Tyr40 presents an aromatic ring and a hydroxyl group from a loop of the target, a FlgD Ig-like domain-containing protein from unclassified Candidatus Stahlbacteria. The site also includes Arg41 and Asn43 nearby, a loop stretch bearing Leu86, Gly88, Gln92, His93 and Phe94, and Arg68 on a strand. All structures and binding outcomes here are computational estimates, and none has been measured.

Target sequence: MKKILLFFLLFTFSGCDIVEVETKGIIKNLRFSPSAFDPYRGNTKIRYSLSKSATVTIWIERDEKLVRNIATDIKETQGTHEHSWLGGDNTQHFVSVGTYIGVVVTGDERGEATVEVFHW

Starting minibinder, 91 residues: MITEEDLDEFAERAEIYLGVEVRKFIRGEIPQPDIEEENIEKMIDLLEAFAEKHGISFSRSDIDPEEPKLTLNRSIYQVYEKAERILEAQQ

Backbone model:
């Protein structure tokens, strides 16, 4: 009896995972615009859409290490959002040339996009 | 009209607030300055006066209060680089 109830709960949970996780993500169209920039001359923006209201956390990383916090636990409505990155780290120093990853997280969902930093 | 003396004077005054030679920063020979908080407004005043005197684009609103050191270093780079190009075009 107790094992049958646990199977039912696990099956129900698995059904929810399949329906919600596999059929749609909350984070859509995640990208940087521009996808390459020179911090001495301009900014980039991390852009995405939310299919429903969510609490998001956004950061920049390289080689799996934190480079810059952009936003932490901010509540955002359904629709398109953007946040600027000036090409600085958390100590207000310009980052080195190379490829960086913007990360957007809400709940268990994680989205990633790349951006190139250069100095012409 | 910009002269070499104008650039020399700016660089000398900027070094007082930045603690490093601005020309070395612009040339990539040293890291970006880590300006002391008490000198930020003074450096902005110097940059604004220099840009205005020589018709170079700069607004105090270019300095982001959330990232004043980063945006100030960017503005210093942009204004000084523009000033150098103007001087070169006059020669």
């Amino acid at each position: 009896m107790k094992k049958i109830l646990l199977f039912f709960l696990l099956f129900t949970f698995s059904g929810c995972d399949i329906v919600e996780v596999e059929t749609k993500g909350i984070i859509k169209n995640l990208r940087f615009s521009p996808s390459a920039f020179d911090p001495y001359r301009g900014n980039t923006k991390i852009r995405y859409s939310l299919s429903k209201s969510a609490t998001v956390t956004i950061w920049i990383e390289r080689d799996e290490k934190l480079v810059r916090n952009i936003a932490t636990d901010i509540k955002e409505t359904q629709g398109t959002h953007e946040h600027s990155w000036l090409g600085g780290d958390n100590t207000q120093h310009f980052v080195s040339v190379g490829t960086y990853i913007g990360v957007v997280v809400t709940g268990d969902e994680r989205g990633e996009a790349t951006v190139e930093v250069f100095h012409w | 009209m910009i002269t070499e003396e104008d650039l020399d004077e700016f660089a000398e005054r900027a070094e007082i607030y930045l603690g490093v030679e601005v020309r070395k920063f612009i040339r990539g020979e040293i890291p970006q300055p880590d300006i002391e908080e008490e000198n930020i407004e003074k450096m902005i005043d110097l940059l604004e006066a220099f840009a205005e005197k020589h018709g170079i684009s700069f607004s105090r609103s270019d300095i982001d209060p959330e990232e004043p050191k980063l945006t100030l270093n960017r503005s210093i780079y942009q204004v000084y680089e523009k000033a150098e190009r103007i001087l070169e075009a006059q020669q």

Every substitution is made in the binder, on the best design so far, and is judged against that design. The starting sequence is the first to hold this role.

p.Arg74Val, in helix 4, is predicted to weaken binding greatly. Arg74 lies against the target's Tyr40 and Phe94 and hydrogen-bonds to Asn43. Valine is short and has no side-chain donor, which probably explains why the variant cannot be placed reliably on the target.

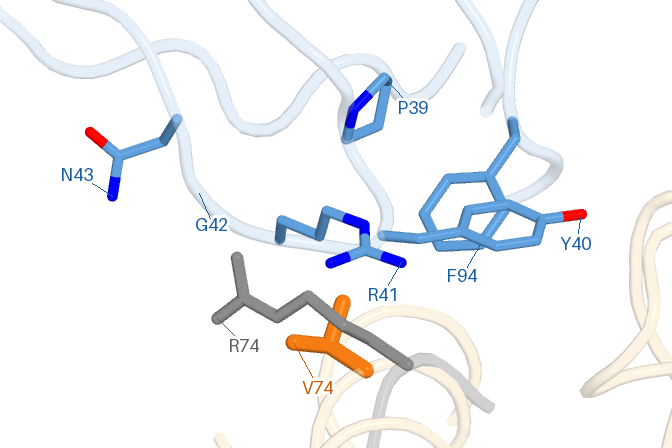
p.Arg74Val near target Tyr40, Asn43 and Phe94, with the old side chain gray, the new one orange and target residues blue. These views use one predicted model apiece and draw its polar contacts as dashes; the text counts only contacts that most of the models share.

On this prediction, p.Phe25Leu in helix 2 makes binding little different. Phe25 rests against target Tyr40, whereas leucine makes no lasting contact, and binder Asn73 now meets target Phe94. The aromatic contact seems dispensable, but phenylalanine is retained.

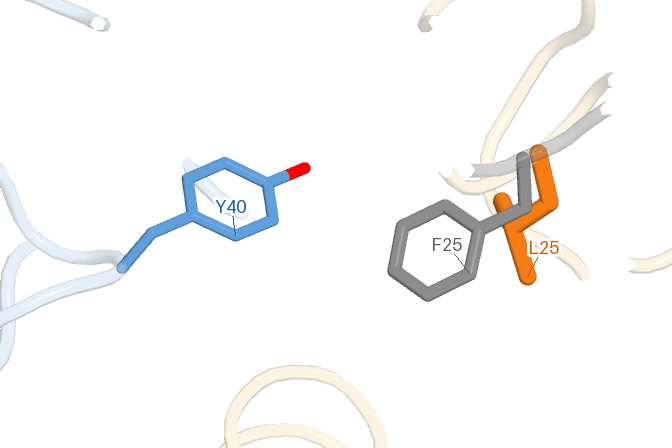
p.Phe25Leu beside target Tyr40.

With p.Tyr77Gly introduced, the expected affinity falls. Tyr77, in helix 4, also leans on target Tyr40, and the variant's binding mode is uncertain. Glycine removes the ring and tends to loosen helices, so either effect could be responsible.

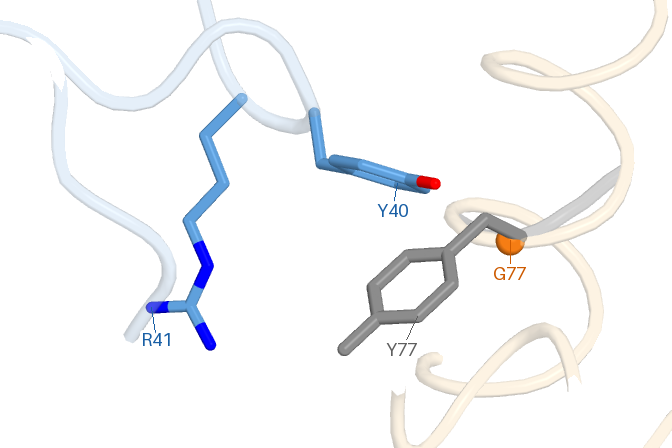
p.Tyr77Gly near target Tyr40 and Arg41.

The model says p.Gln32Arg weakens the interface. From a binder loop, Gln32 contacts target His93 and Phe94 and hydrogen-bonds to the Phe94 backbone. The arginine variant has no dependable placement, perhaps because a longer, charged side chain cannot reproduce the amide's fit.

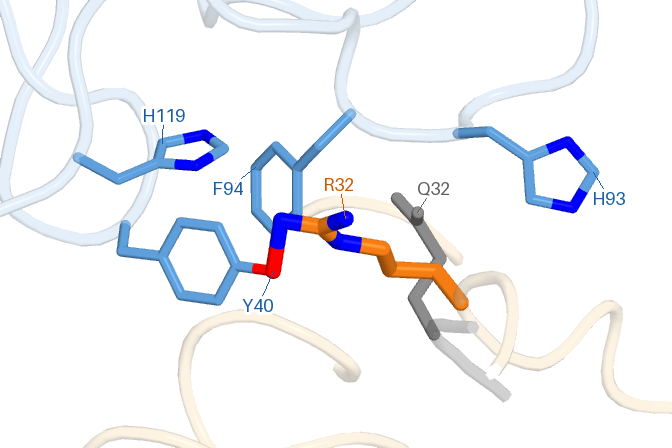
p.Gln32Arg near target His93 and Phe94.

When p.Leu70Ala is modeled, the complex is strongly destabilized. Leu70, in helix 4, nestles among target Leu86, Gly88, Gln92, His93 and Phe94, and its backbone bonds to Gln92. Alanine probably leaves this space unfilled, and no clear binding arrangement emerges.

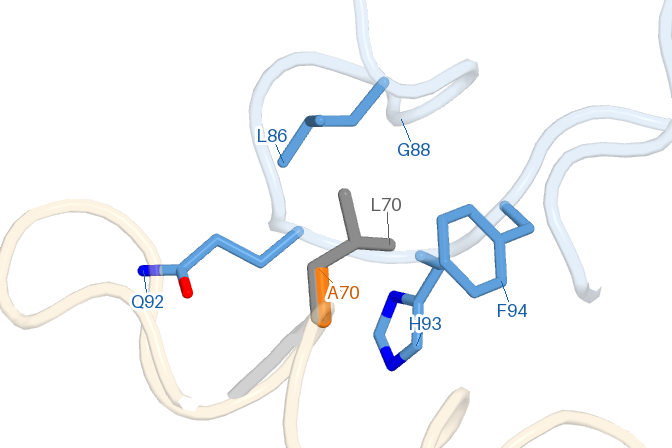
p.Leu70Ala among target Leu86, Gly88, Gln92, His93 and Phe94.

p.Leu70Gln is predicted to weaken binding, again leaving the docking uncertain. Glutamine has comparable bulk but brings a polar amide to where leucine meets target Leu86 and Phe94, suggesting that size alone is insufficient.

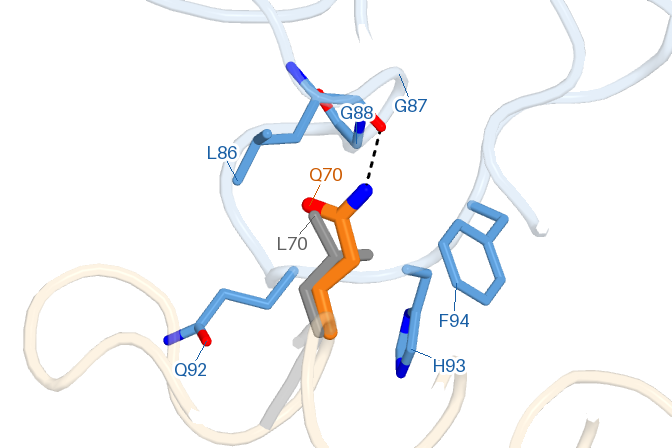
p.Leu70Gln near target Leu86, Gln92 and Phe94.

On this prediction, p.Arg74Ile/p.Tyr77Leu makes binding much weaker, with no trustworthy complex to inspect. Both original residues touch target Tyr40, and the aliphatic replacements offer neither a flat face for its ring nor a hydrogen bond for Asn43. Their separate costs are unresolved.

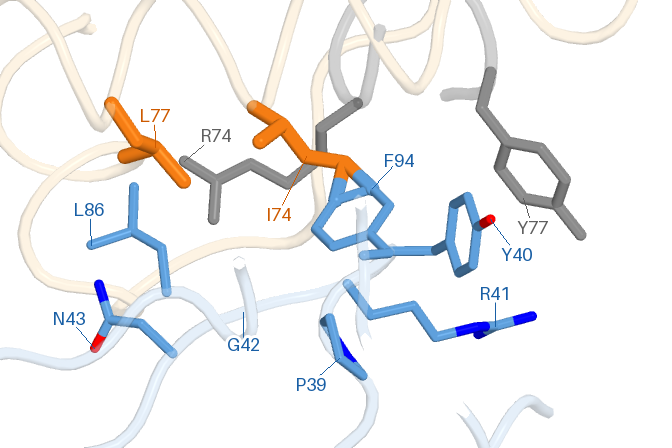
p.Arg74Ile/p.Tyr77Leu near target Tyr40, Asn43 and Phe94.

With p.Leu70Asn introduced, the computed affinity falls sharply and the binder's position is ill defined. Asparagine is branched like leucine but smaller and polar. Taken with alanine and glutamine, it suggests that the target patch around Leu86 and Phe94 needs both bulk and nonpolar character.

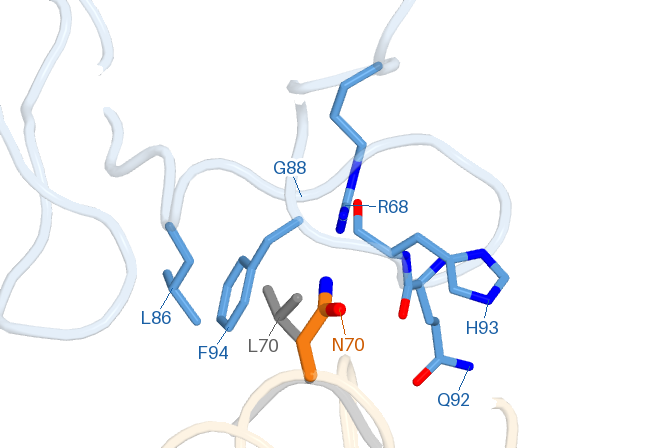
p.Leu70Asn near target Leu86, Gln92 and Phe94.

The model says p.Gln32His/p.Gln78Val greatly weakens the interface, leaving its geometry in doubt. Gln32 hydrogen-bonds to the target backbone at Phe94, and Gln78, in helix 4, does so at Tyr40. Histidine changes the geometry of one partner and valine removes the other, though neither can be singled out.

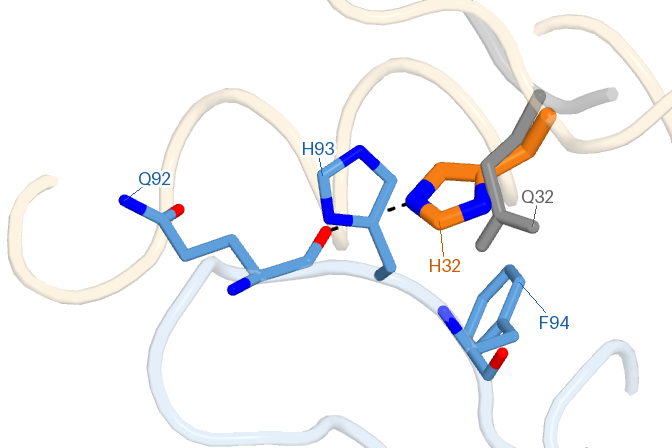
p.Gln32His near target Gln92, His93 and Phe94.

When p.Lys69Glu is modeled, the complex is essentially unaffected. Both helix 4 residues contact target Gln92 and bond to it through their backbone, which may explain why charge reversal is tolerated. New hydrogen bonds from binder Gln32 to the Gln92 backbone and from binder Asp34 to target His93 bring no net gain, and lysine stays.

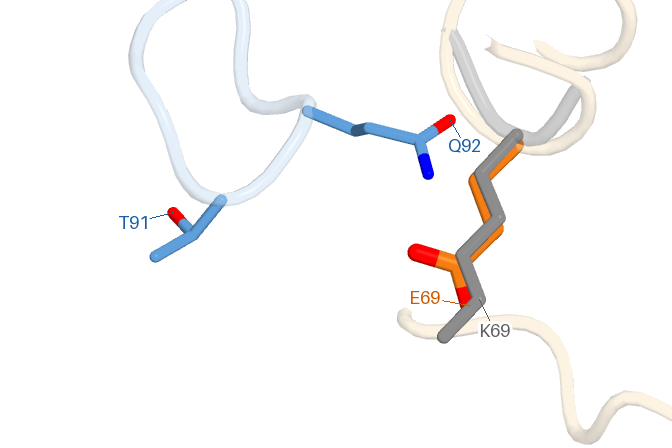
p.Lys69Glu beside target Thr91 and Gln92.

p.Gln78Arg is predicted to weaken binding. Glutamine's hydrogen bond to the target's Tyr40 backbone gives way to a glancing contact with that residue. Arginine can donate hydrogen bonds too, but may be too long here, or unwelcome near the target's positive Arg41.

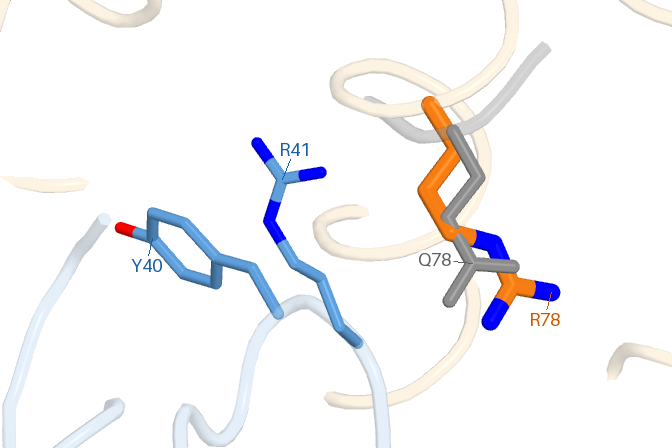
p.Gln78Arg near target Tyr40 and Arg41.

On this prediction, p.Glu67Gly makes binding weaker. Glu67, in a binder loop, forms a salt bridge with target Arg68, and the variant cannot be docked with assurance. Losing the charge pair is a plausible cause, as is the added flexibility of glycine.

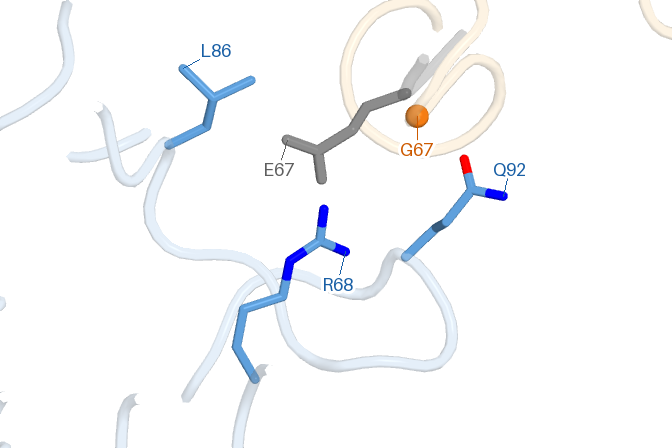
p.Glu67Gly near target Arg68, Leu86 and Gln92.

With p.Glu66Met introduced, the expected affinity rises. Glutamate at this loop position has no persistent target contact, and methionine only brushes Gln92, so the contacts do not explain the gain. This becomes the best design so far.

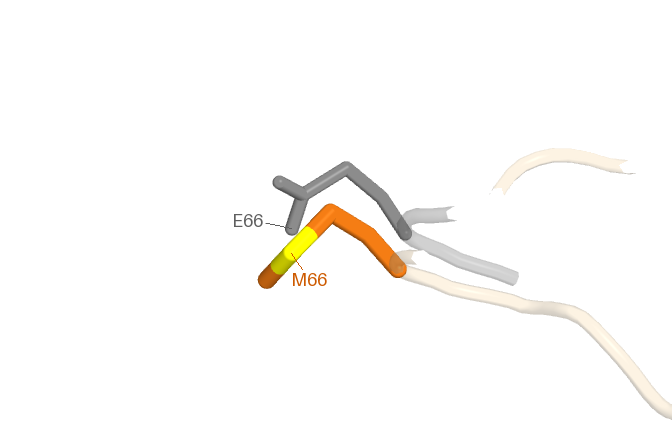
p.Glu66Met, with no target residue close enough to be drawn.

The model says p.Thr71Arg/p.Glu81Trp, both in helix 4, greatly weakens the interface. Arg71 meets target Leu86 more fully than threonine does, but Trp81 only grazes target Arg41, with which Glu81 forms a salt bridge. Binder Arg85 also ceases to sit near the like-charged Arg41. The lost bridge may outweigh these changes, although neither substitution is tested alone.

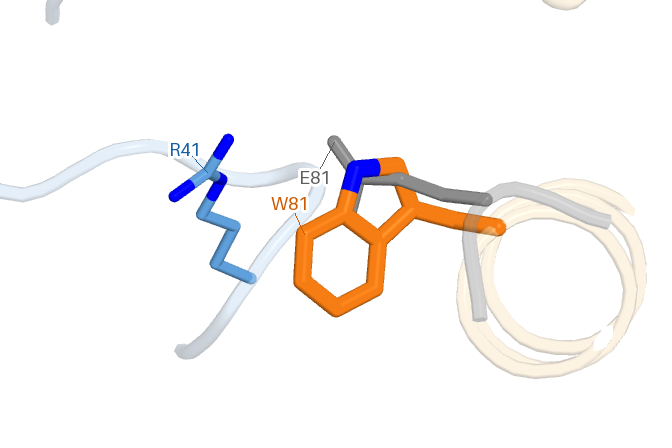
p.Glu81Trp beside target Arg41.

When p.Arg74Glu/p.Glu81Gln is modeled, the complex is strongly destabilized and its arrangement unclear. A carboxylate replaces the arginine lying against target Tyr40 and Phe94, while a neutral amide replaces the charged partner of target Arg41. Either could contribute.

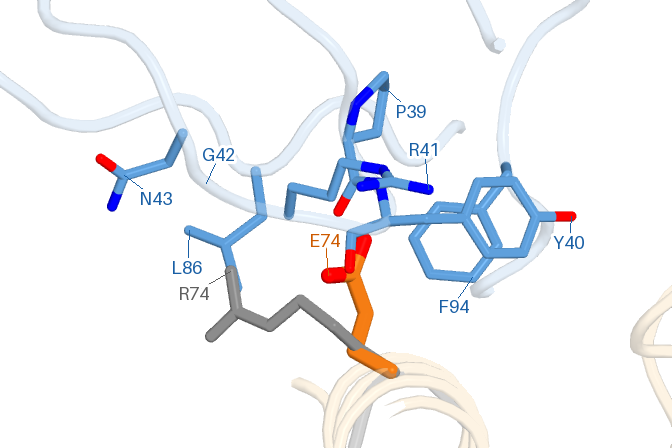
p.Arg74Glu, laid onto the earlier design's pose, near target Tyr40, Asn43 and Phe94.

p.Asn73Ile, in helix 4, is predicted to strengthen binding. Asparagine scarcely reaches target Phe94, whereas isoleucine sits against it, a nonpolar match that probably accounts for the gain. Binder Gln32 gives up its close contact with Phe94 but gains a hydrogen bond to the Gln92 backbone, and binder Tyr77 loses a contact with target His119. Ile73 is carried forward alongside Met66.

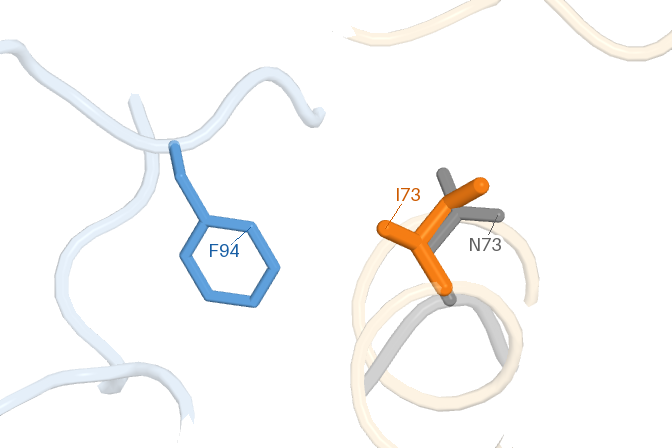
p.Asn73Ile beside target Phe94.

On this prediction, p.Leu18Met makes no appreciable difference to binding. Neither residue keeps contact with the target from helix 1, consistent with a conservative exchange outside the interface. Leucine is kept.

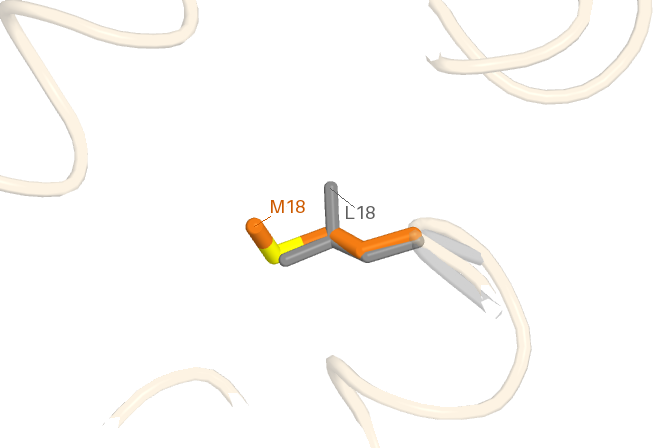
p.Leu18Met, with no target residue close enough to be drawn.

With p.Glu21Asp/p.Pro68Val introduced, the computed affinity rises. Loop position 21 has no stable target contact before or after. In helix 4, Pro68 only skims target Gln92, whereas Val68 forms a backbone hydrogen bond with it, and binder Glu67 now also meets target Leu86. Restoring the backbone NH that proline lacks may help, but valine's contribution is not isolated. Both substitutions join the best design so far.

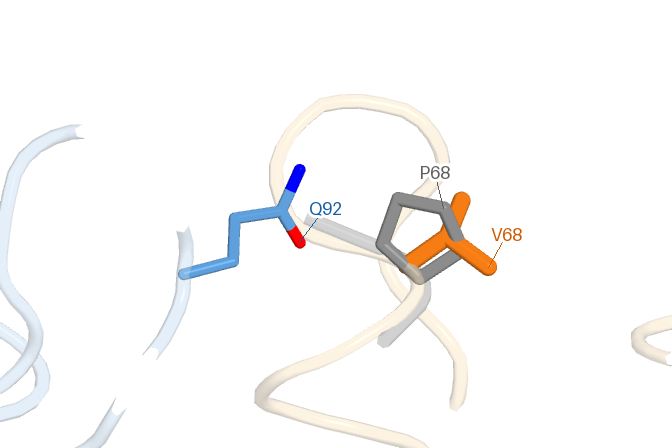
p.Pro68Val beside target Gln92.

The model says p.Lys69Asn leaves the interface about as strong. Asparagine preserves lysine's contacts with target Gln92 and adds a hydrogen bond to its backbone. Binder Met66 gains a backbone bond to Gln92 while Leu70 loses one, so the changes may cancel. The substitution is not adopted.

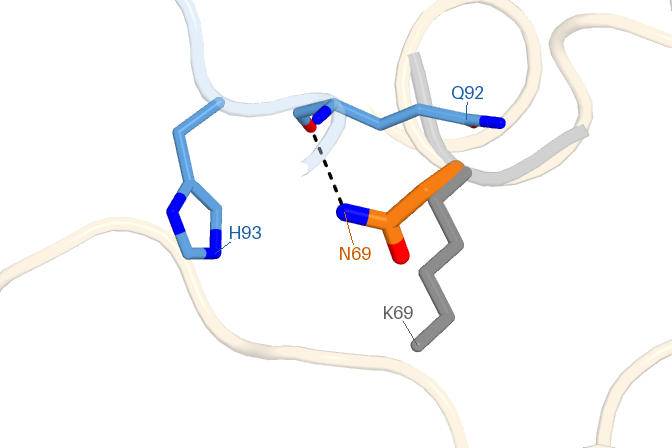
p.Lys69Asn near target Gln92 and His93.

The best design overall carries p.Glu21Asp/p.Glu66Met/p.Pro68Val/p.Asn73Ile. It is predicted to bind far better than the starting design, with a confidently modeled interface.

Final sequence: MITEEDLDEFAERAEIYLGVDVRKFIRGEIPQPDIEEENIEKMIDLLEAFAEKHGISFSRSDIDPMEVKLTLIRSIYQVYEKAERILEAQQ

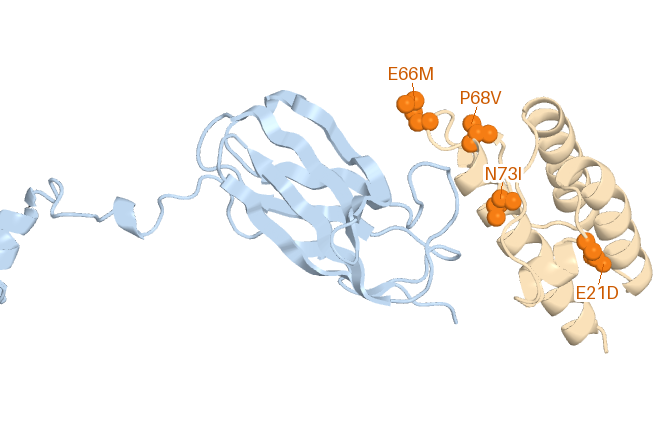
The final complex, with the target pale blue, the binder pale orange and side chains that differ from the start shown as orange spheres.

The predictions favor a binder whose helix 4 supplies nonpolar bulk to the target's Leu86–Phe94 stretch, with leucine at binder position 70 and isoleucine at 73. Toward target Tyr40, they favor Arg74, which also reaches Asn43 and Phe94, together with aromatic Tyr77. Glutamines at 32 and 78 suit the target backbone, and glutamates at 67 and 81 complement target Arg68 and Arg41, although the evidence for Glu81 comes only from paired substitutions. Target Gln92 is held largely by the binder backbone at 68 to 70. Val68, introduced with Asp21, is favored, as is Met66 for unclear reasons, while positions 18, 25 and 69 tolerate the replacements tried. The predictions argue against small or polar residues at 70, a short aliphatic residue at 74, glycine at 67 or 77, and arginine in place of either interface glutamine.